# Designing a nanobody against flavodoxin

The target is flavodoxin from Urinicoccus: MAKKTLVLYFSVNQHTELLAKTIQEKIGADIEAVHPVEEYPDNYNVLVTMIKEQIEKNEIPAAKALEHKLEDYDTILVGTPNWWSHIAPPLLGLMQANKVEGKKVGIFATHIGGGIGGIEEAVKKEWPDNDYLESLEIYGDGGSNRDRLVDEWLEKVNLK

The starting nanobody, numbered sequentially along its chain: QVQLQESGGGLVQPGGSLRLSCAASGFTDDIGLMRWYRQAPGEEREFVAFINVRDGKTNYADSVKGRFTISRDNGKNTLYLQMNSLKPEDTAVYFCVATTQIEFDSWGQGTQVTVSS

A model of the two together, with the target as the first chain:
Amino acid sequence: MAKKTLVLYFSVNQHTELLAKTIQEKIGADIEAVHPVEEYPDNYNVLVTMIKEQIEKNEIPAAKALEHKLEDYDTILVGTPNWWSHIAPPLLGLMQANKVEGKKVGIFATHIGGGIGGIEEAVKKEWPDNDYLESLEIYGDGGSNRDRLVDEWLEKVNLK
Amino acid sequence: QVQLQESGGGLVQPGGSLRLSCAASGFTDDIGLMRWYRQAPGEEREFVAFINVRDGKTNYADSVKGRFTISRDNGKNTLYLQMNSLKPEDTAVYFCVATTQIEFDSWGQGTQVTVSS
């Protein structure tokens, strides 16, 4: 099989999802969203409280099983919003249940000023024995700059 | 919930100036980023500028750099867009957007800016 890439991401709104889809579209990758077994609530105030508690108490929710088998891919791009410098807990839960090694791993994140935060450290802790690409971080959804920033990143990490 | 109200749009000649305002109300404590977007007829919404609420850092689309300035009034949760040297291609509905710490967006209704002689 020729080299295959999976874009694996978590998003509660459109920011990280839009970035993930932009990456997937440009390289023809497979794509899958991560979902926690217990869905996050729709009510904003309840949601924010729940996320803060998960992060503060290091409570890692279980994630639903993936439709794609991680073993089928030689490159996995993982995407998450930056929540108070932290990886989204459902993505962390998925990674804890699905260890991979010997692959290329890339990290992309959306943020509102915190950049990549502690996301790289968290991903590398869960999936340590992989070849890591330079990470991509984008303010918000990147706006009109998103396509250019993704193109530049994909070229830099040799995924064009 | 955050509610956003834009004002200051209108008709202006090429080379002219306008100042847009956006008043934020409701639960504003969780806002981390404020932005301007615009949408011309038949086009997708386009990023214009953002300001980080905490540290005041700004960023602009290439098409408006040097002509537009985003700012905010710390005491009133009011966002501004000063638009100078306006061109016909700046004609659009301009939207204020507030983004929370977990990246939820609240959008205003928009204000029309028309640049025409």

Every structure and outcome here is a computed prediction, and none has been checked by experiment.

## The binder's CDR1

Q: If we introduce D30N, should we expect the binder to improve?

A: No, expect no meaningful difference. The binder's D30 hydrogen-bonds to the target's Y44, whereas asparagine only brushes Y44, V48, K52 and W84. The binder's E103 also loses its hydrogen bond to target H15. Neither bond seems decisive, and the starting design remains the running best.

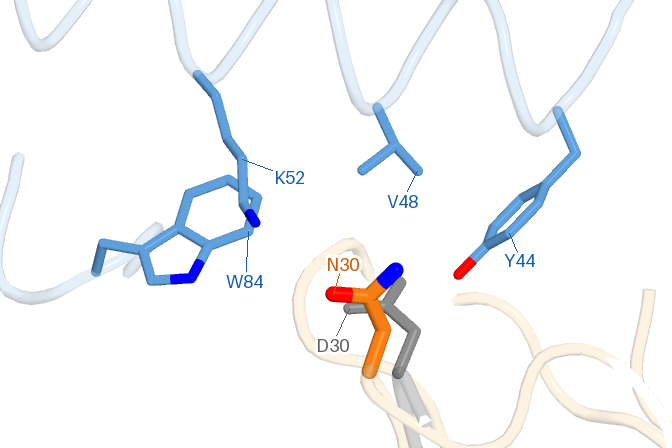
D30N, with the old side chain gray, the new one orange, and target residues Y44, V48, K52 and W84 blue. Each close-up shows one of several predicted models, with close polar atoms joined by dashes; the text goes by what most predictions agree on, which may be fewer bonds.

Q: Quick question: does L33F make the binder bind better?

A: No, it is predicted to bind worse. Leucine rests against the target's I112 and Y139, and with phenylalanine the binder cannot be placed reliably. The larger ring may not fit there, and we keep leucine.

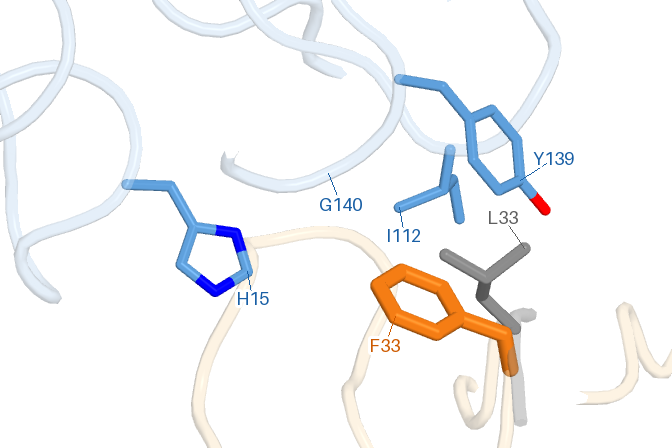
L33F beside target residues H15, I112, Y139 and G140.

Q: Does the binder bind the target better with R35V?

A: No, predicted binding is about the same. Arginine offers a hydrogen bond to the target's H15 and a salt bridge to its D141, while valine makes no lasting contact. Those polar links may barely repay the cost of shedding water. R35 stays.

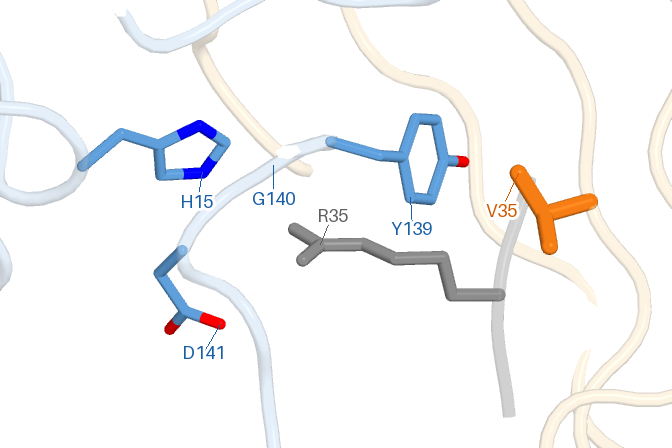
R35V near target residues H15, Y139, G140 and D141.

## The tip of CDR3

Q: If we introduce I102T and F104Y together, should we expect improvement?

A: No, expect a decline. The binder's I102 nestles among target Y44, L47, V48, I51, W83 and W84, and its F104 lies against target V12, Y44 and L47. The mutant has no dependable bound structure. Hydroxyl groups plausibly suit this greasy patch poorly, though we cannot blame either change alone. Both are dropped.

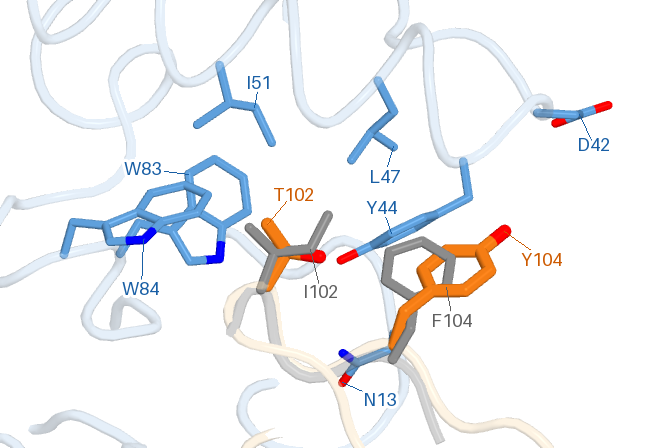
I102T and F104Y with target residues including Y44, L47, I51, W83 and W84.

Q: Does E103L strengthen binding?

A: Yes, predicted binding goes up. Glutamate hydrogen-bonds to the target's H15, T110 and H111 backbone, and through its own backbone to N13. Leucine instead fits against target H15, T110, H111 and I112, while the binder's I102 gains a backbone hydrogen bond to target W83. Burying a charge here probably costs more than its bonds return. This mutant becomes the running best.

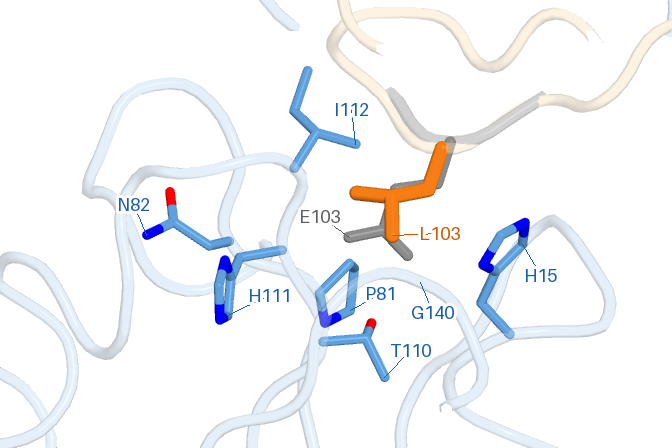
E103L among target residues including H15, P81, T110, H111 and I112.

## The loops facing the target's Y139 and Y44

Q: Does the binder do better with N52P?

A: Yes, it is predicted to. In CDR2, asparagine's hydrogen bond to the target's I112 backbone gives way to a proline leaning on target Y139. The compact ring may suit that aromatic surface while stiffening the loop. We carry P52 forward.

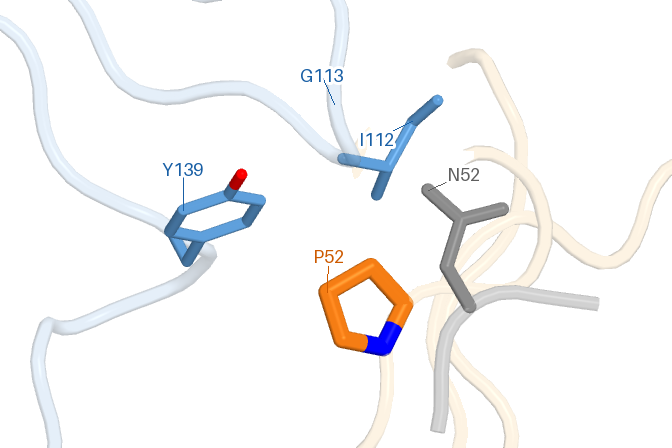
N52P beside target residues I112, G113 and Y139.

Q: Should we expect a gain from D30G plus L103M?

A: No, expect weaker binding. Glycine gives up the hydrogen bond to the target's Y44, while methionine keeps leucine's partners and adds target G140. The binder's V2 and D29 now reach target Y44, but its T100 and I102 lose interactions with that tyrosine, and its L33 leaves target I112. Either change could be responsible, and neither is kept.

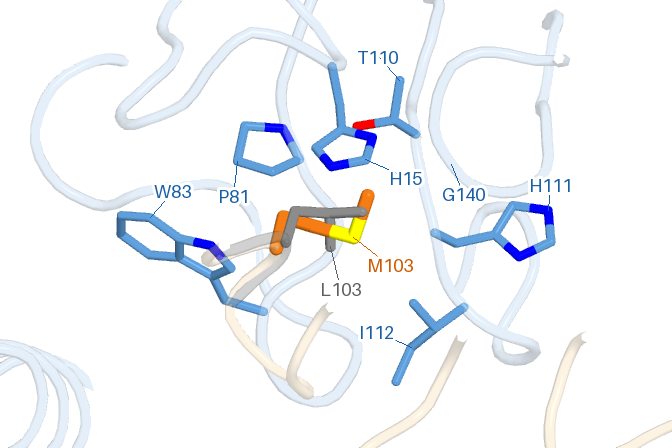
L103M among target residues including H15, T110, H111, I112 and G140.

Q: Does D55Y make the binder hold on more tightly?

A: No, predicted binding is far worse. Aspartate's hydrogen bond to the target's Y139 is replaced by one from the binder's backbone. The binder's R35 and T99 gain contacts with target H15, while its Q101 loses target W84. These shifts do not readily explain so large a drop. The running best is unchanged.

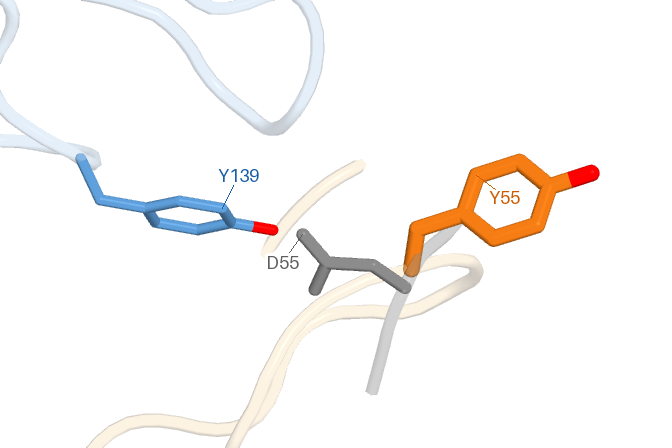
D55Y beside target residue Y139.

Q: Is binding better with F27Q and T100G?

A: Yes, far better in the prediction. Phenylalanine lies against the target's N45, and threonine touches and hydrogen-bonds to its Y44. Their replacements only graze the target, glutamine at Y44 and N45, glycine at I112.

Elsewhere, the binder's Q1 meets target Y44, its F50 meets target G142, and its N59 hydrogen-bonds to target S144, although other contacts with Y44 and I112 disappear. Perhaps removing bulk lets the binder settle differently. Both changes join the running best, and we cannot divide the credit.

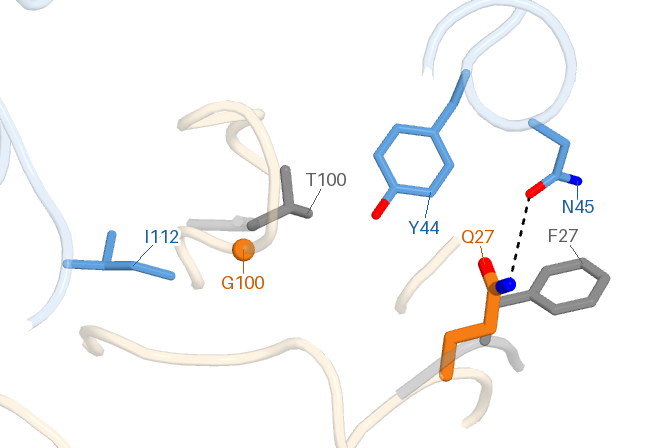
F27Q and T100G with target residues Y44, N45 and I112.

Q: If we introduce G100W and F104E, should the binder improve?

A: No, expect a steep decline. Glycine skims the target's I112, and phenylalanine rests on its N13 and Y44. With both replaced, no convincing complex emerges. Added bulk at 100, charge at 104, or both may be the trouble, and we discard the pair.

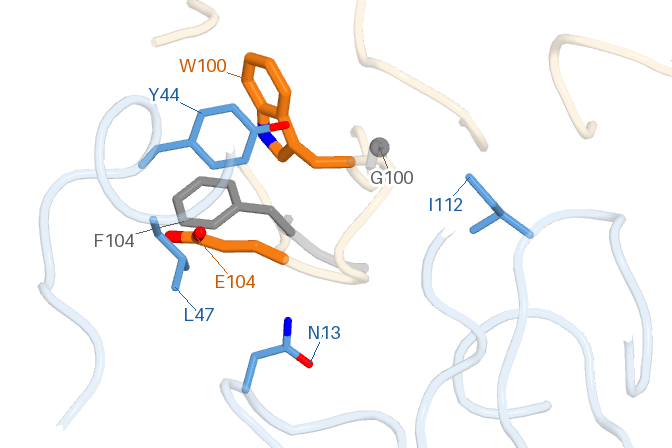
G100W and F104E with target residues N13, Y44, L47 and I112.

Q: Does G32M make the binder bind better?

A: No, predicted binding falls sharply. Methionine presses on the target's I112, which glycine hardly reaches, and the binder's L103 gains target P81 and I112. However, its D55 lets go of target Y139, and its N59 loses a hydrogen bond to target N145. Filling this space may displace CDR2. Glycine stays.

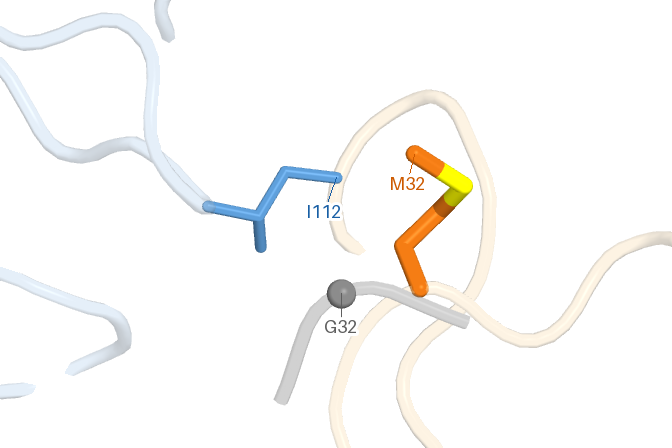
G32M beside target residue I112.

Q: Is binding any better with R35T?

A: No, it is expected to be about the same. The salt bridge to the target's D141 goes, and threonine finds no steady partner. As with valine, this suggests that arginine contributes little overall, though it remains in the running best.

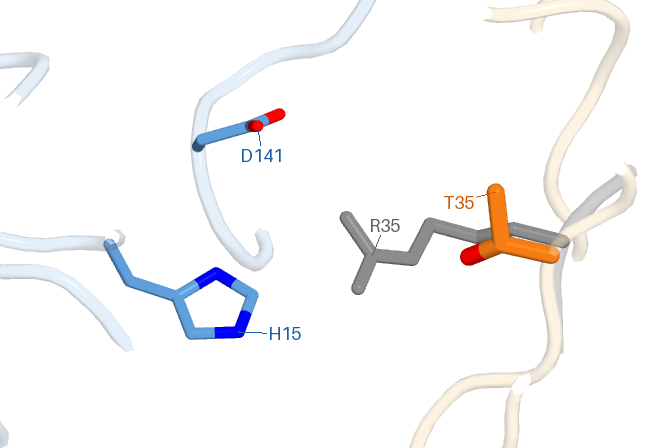
R35T near target residues H15 and D141.

Q: If we introduce D55Y into the present running best, should we expect improvement?

A: Yes, improvement is expected. Aspartate touches and hydrogen-bonds to the target's Y139, whereas tyrosine lies against both Y139 and G113. The backbones of the binder's G32 and R54 gain hydrogen bonds to target Y139, and its R35 gains one to H15, although its N59 loses one to N145.

Only F27Q and T100G separate this background from the one where D55Y fares badly, so that pair may position CDR2 to accommodate the ring. Y55 is kept.

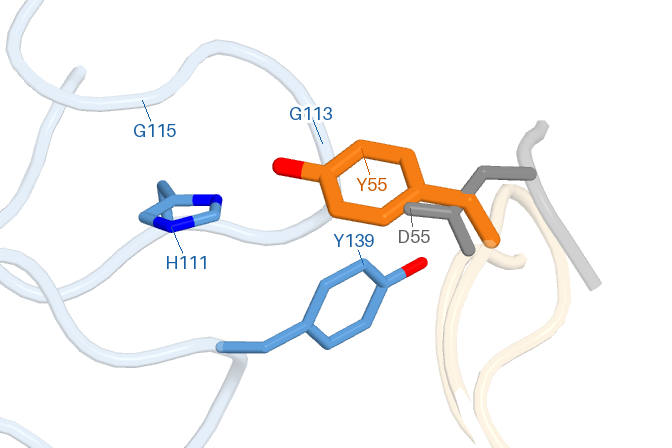
D55Y with target residues H111, G113, G115 and Y139.

## The end of CDR3, and CDR2

Q: Does D105R strengthen binding?

A: No, predicted binding is much worse. Aspartate touches and hydrogen-bonds to the target's H15, and its backbone bonds to target N13. With arginine, the binder's placement becomes uncertain. A long, positive side chain probably cannot stand in for the short acceptor. We keep D105.

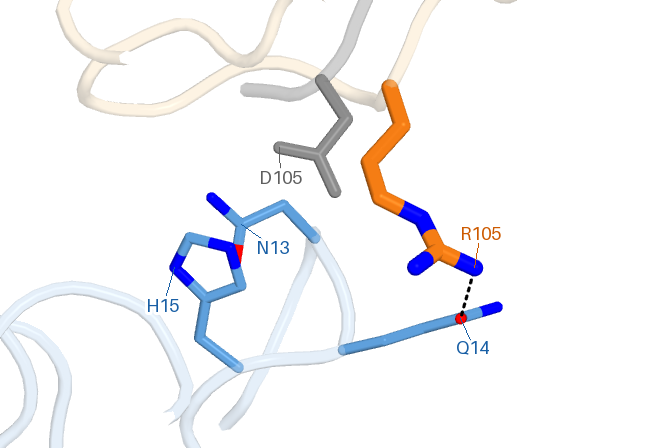
D105R beside target residues N13, Q14 and H15.

Q: Does the binder bind better with F104N?

A: No, the prediction is far worse. Both side chains contact the target's Y44. New contacts appear elsewhere, but the binder's N59 loses its links to target G142 and N145, and its T99 leaves target I112. A small amide likely covers Y44 less well than an aromatic ring does. F104 stays.

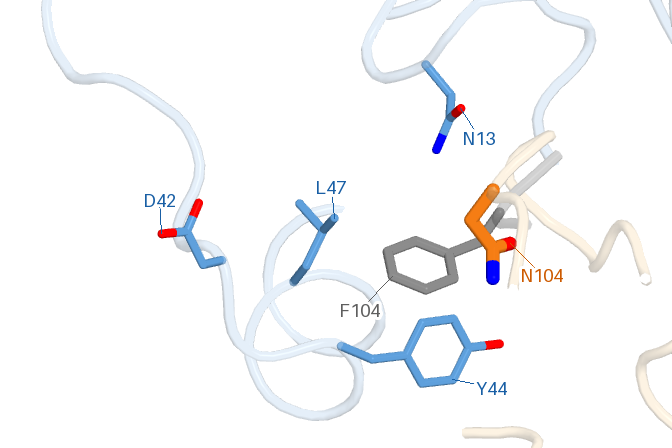
F104N with target residues N13, D42, Y44 and L47.

Q: Should we expect D105Y to improve the binder?

A: No, expect a large decline. Aspartate engages the target's N13 and H15, while the tyrosine mutant yields no trustworthy arrangement. Tyrosine is neutral, so arginine's positive charge is unlikely to be the whole story: bulk or loss of the carboxylate could explain both results. D105 remains.

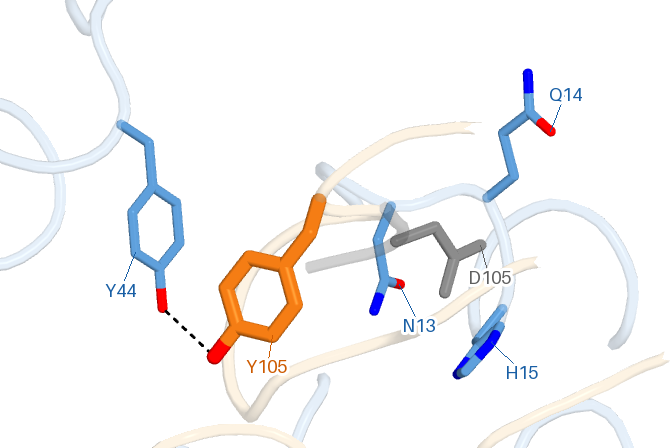
D105Y with target residues N13, Q14, H15 and Y44.

Q: Does P52I make the binder bind better?

A: No, modelled binding drops steeply. Isoleucine still touches the target's Y139, but the binder's G32, L33 and F50 lose their interactions with it, and gains elsewhere do not appear to compensate. Proline's shape, more than hydrophobicity alone, seems to organize this cluster. We keep P52.

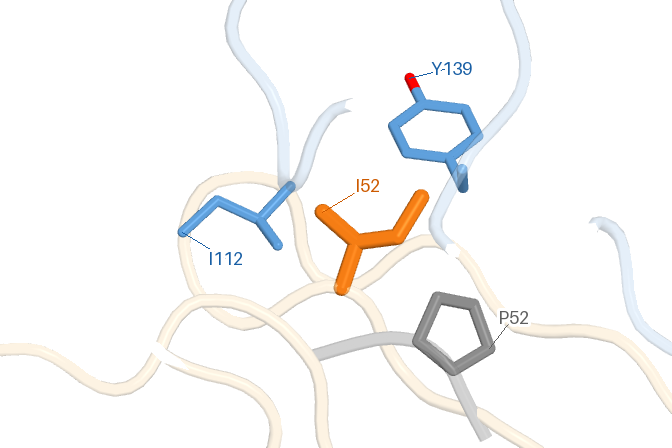
P52I beside target residues I112 and Y139.

## The whole interface

The overall best design carries F27Q, N52P, D55Y, T100G and E103L. It is predicted to bind far better than the start, and its interface is modelled with confidence.

Its sequence: QVQLQESGGGLVQPGGSLRLSCAASGQTDDIGLMRWYRQAPGEEREFVAFIPVRYGKTNYADSVKGRFTISRDNGKNTLYLQMNSLKPEDTAVYFCVATGQILFDSWGQGTQVTVSS

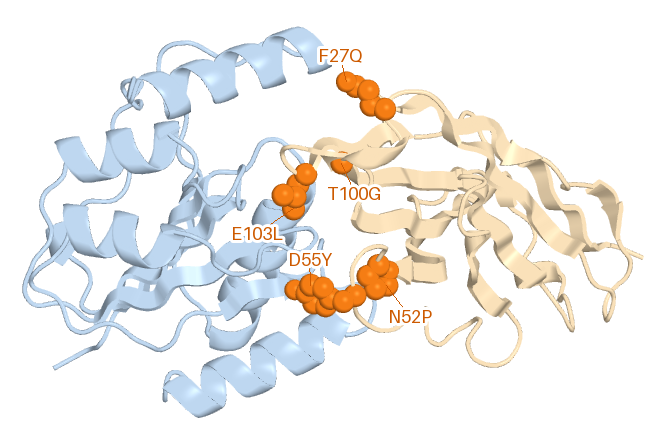
The final complex, with the target pale blue, the binder pale orange, and side chains that differ from the start as orange spheres.

What does this target want from a binder? Around the target's Y44, W83 and W84, the predictions favor hydrophobic partners: an aromatic F104 and probably an aliphatic I102, although the latter is never changed alone. Beside the target's H15, they favor leucine over glutamate at binder position 103, and a short, acidic D105.

Around the target's Y139, they favor a close-fitting cluster of binder G32, L33 and P52, joined by Y55 once Q27 and G100 are present. The binder's F47, F50 and N59 cover the target's loop from G142 to S144, though no mutant tests them directly. The salt bridge from binder R35 appears dispensable.

The predictions argue against extra bulk at binder positions 32, 33 and 105, isoleucine at 52, and a small polar side chain at 104. Overall, they favor snug shape and nonpolar contact, with charge where it suits the target's surface.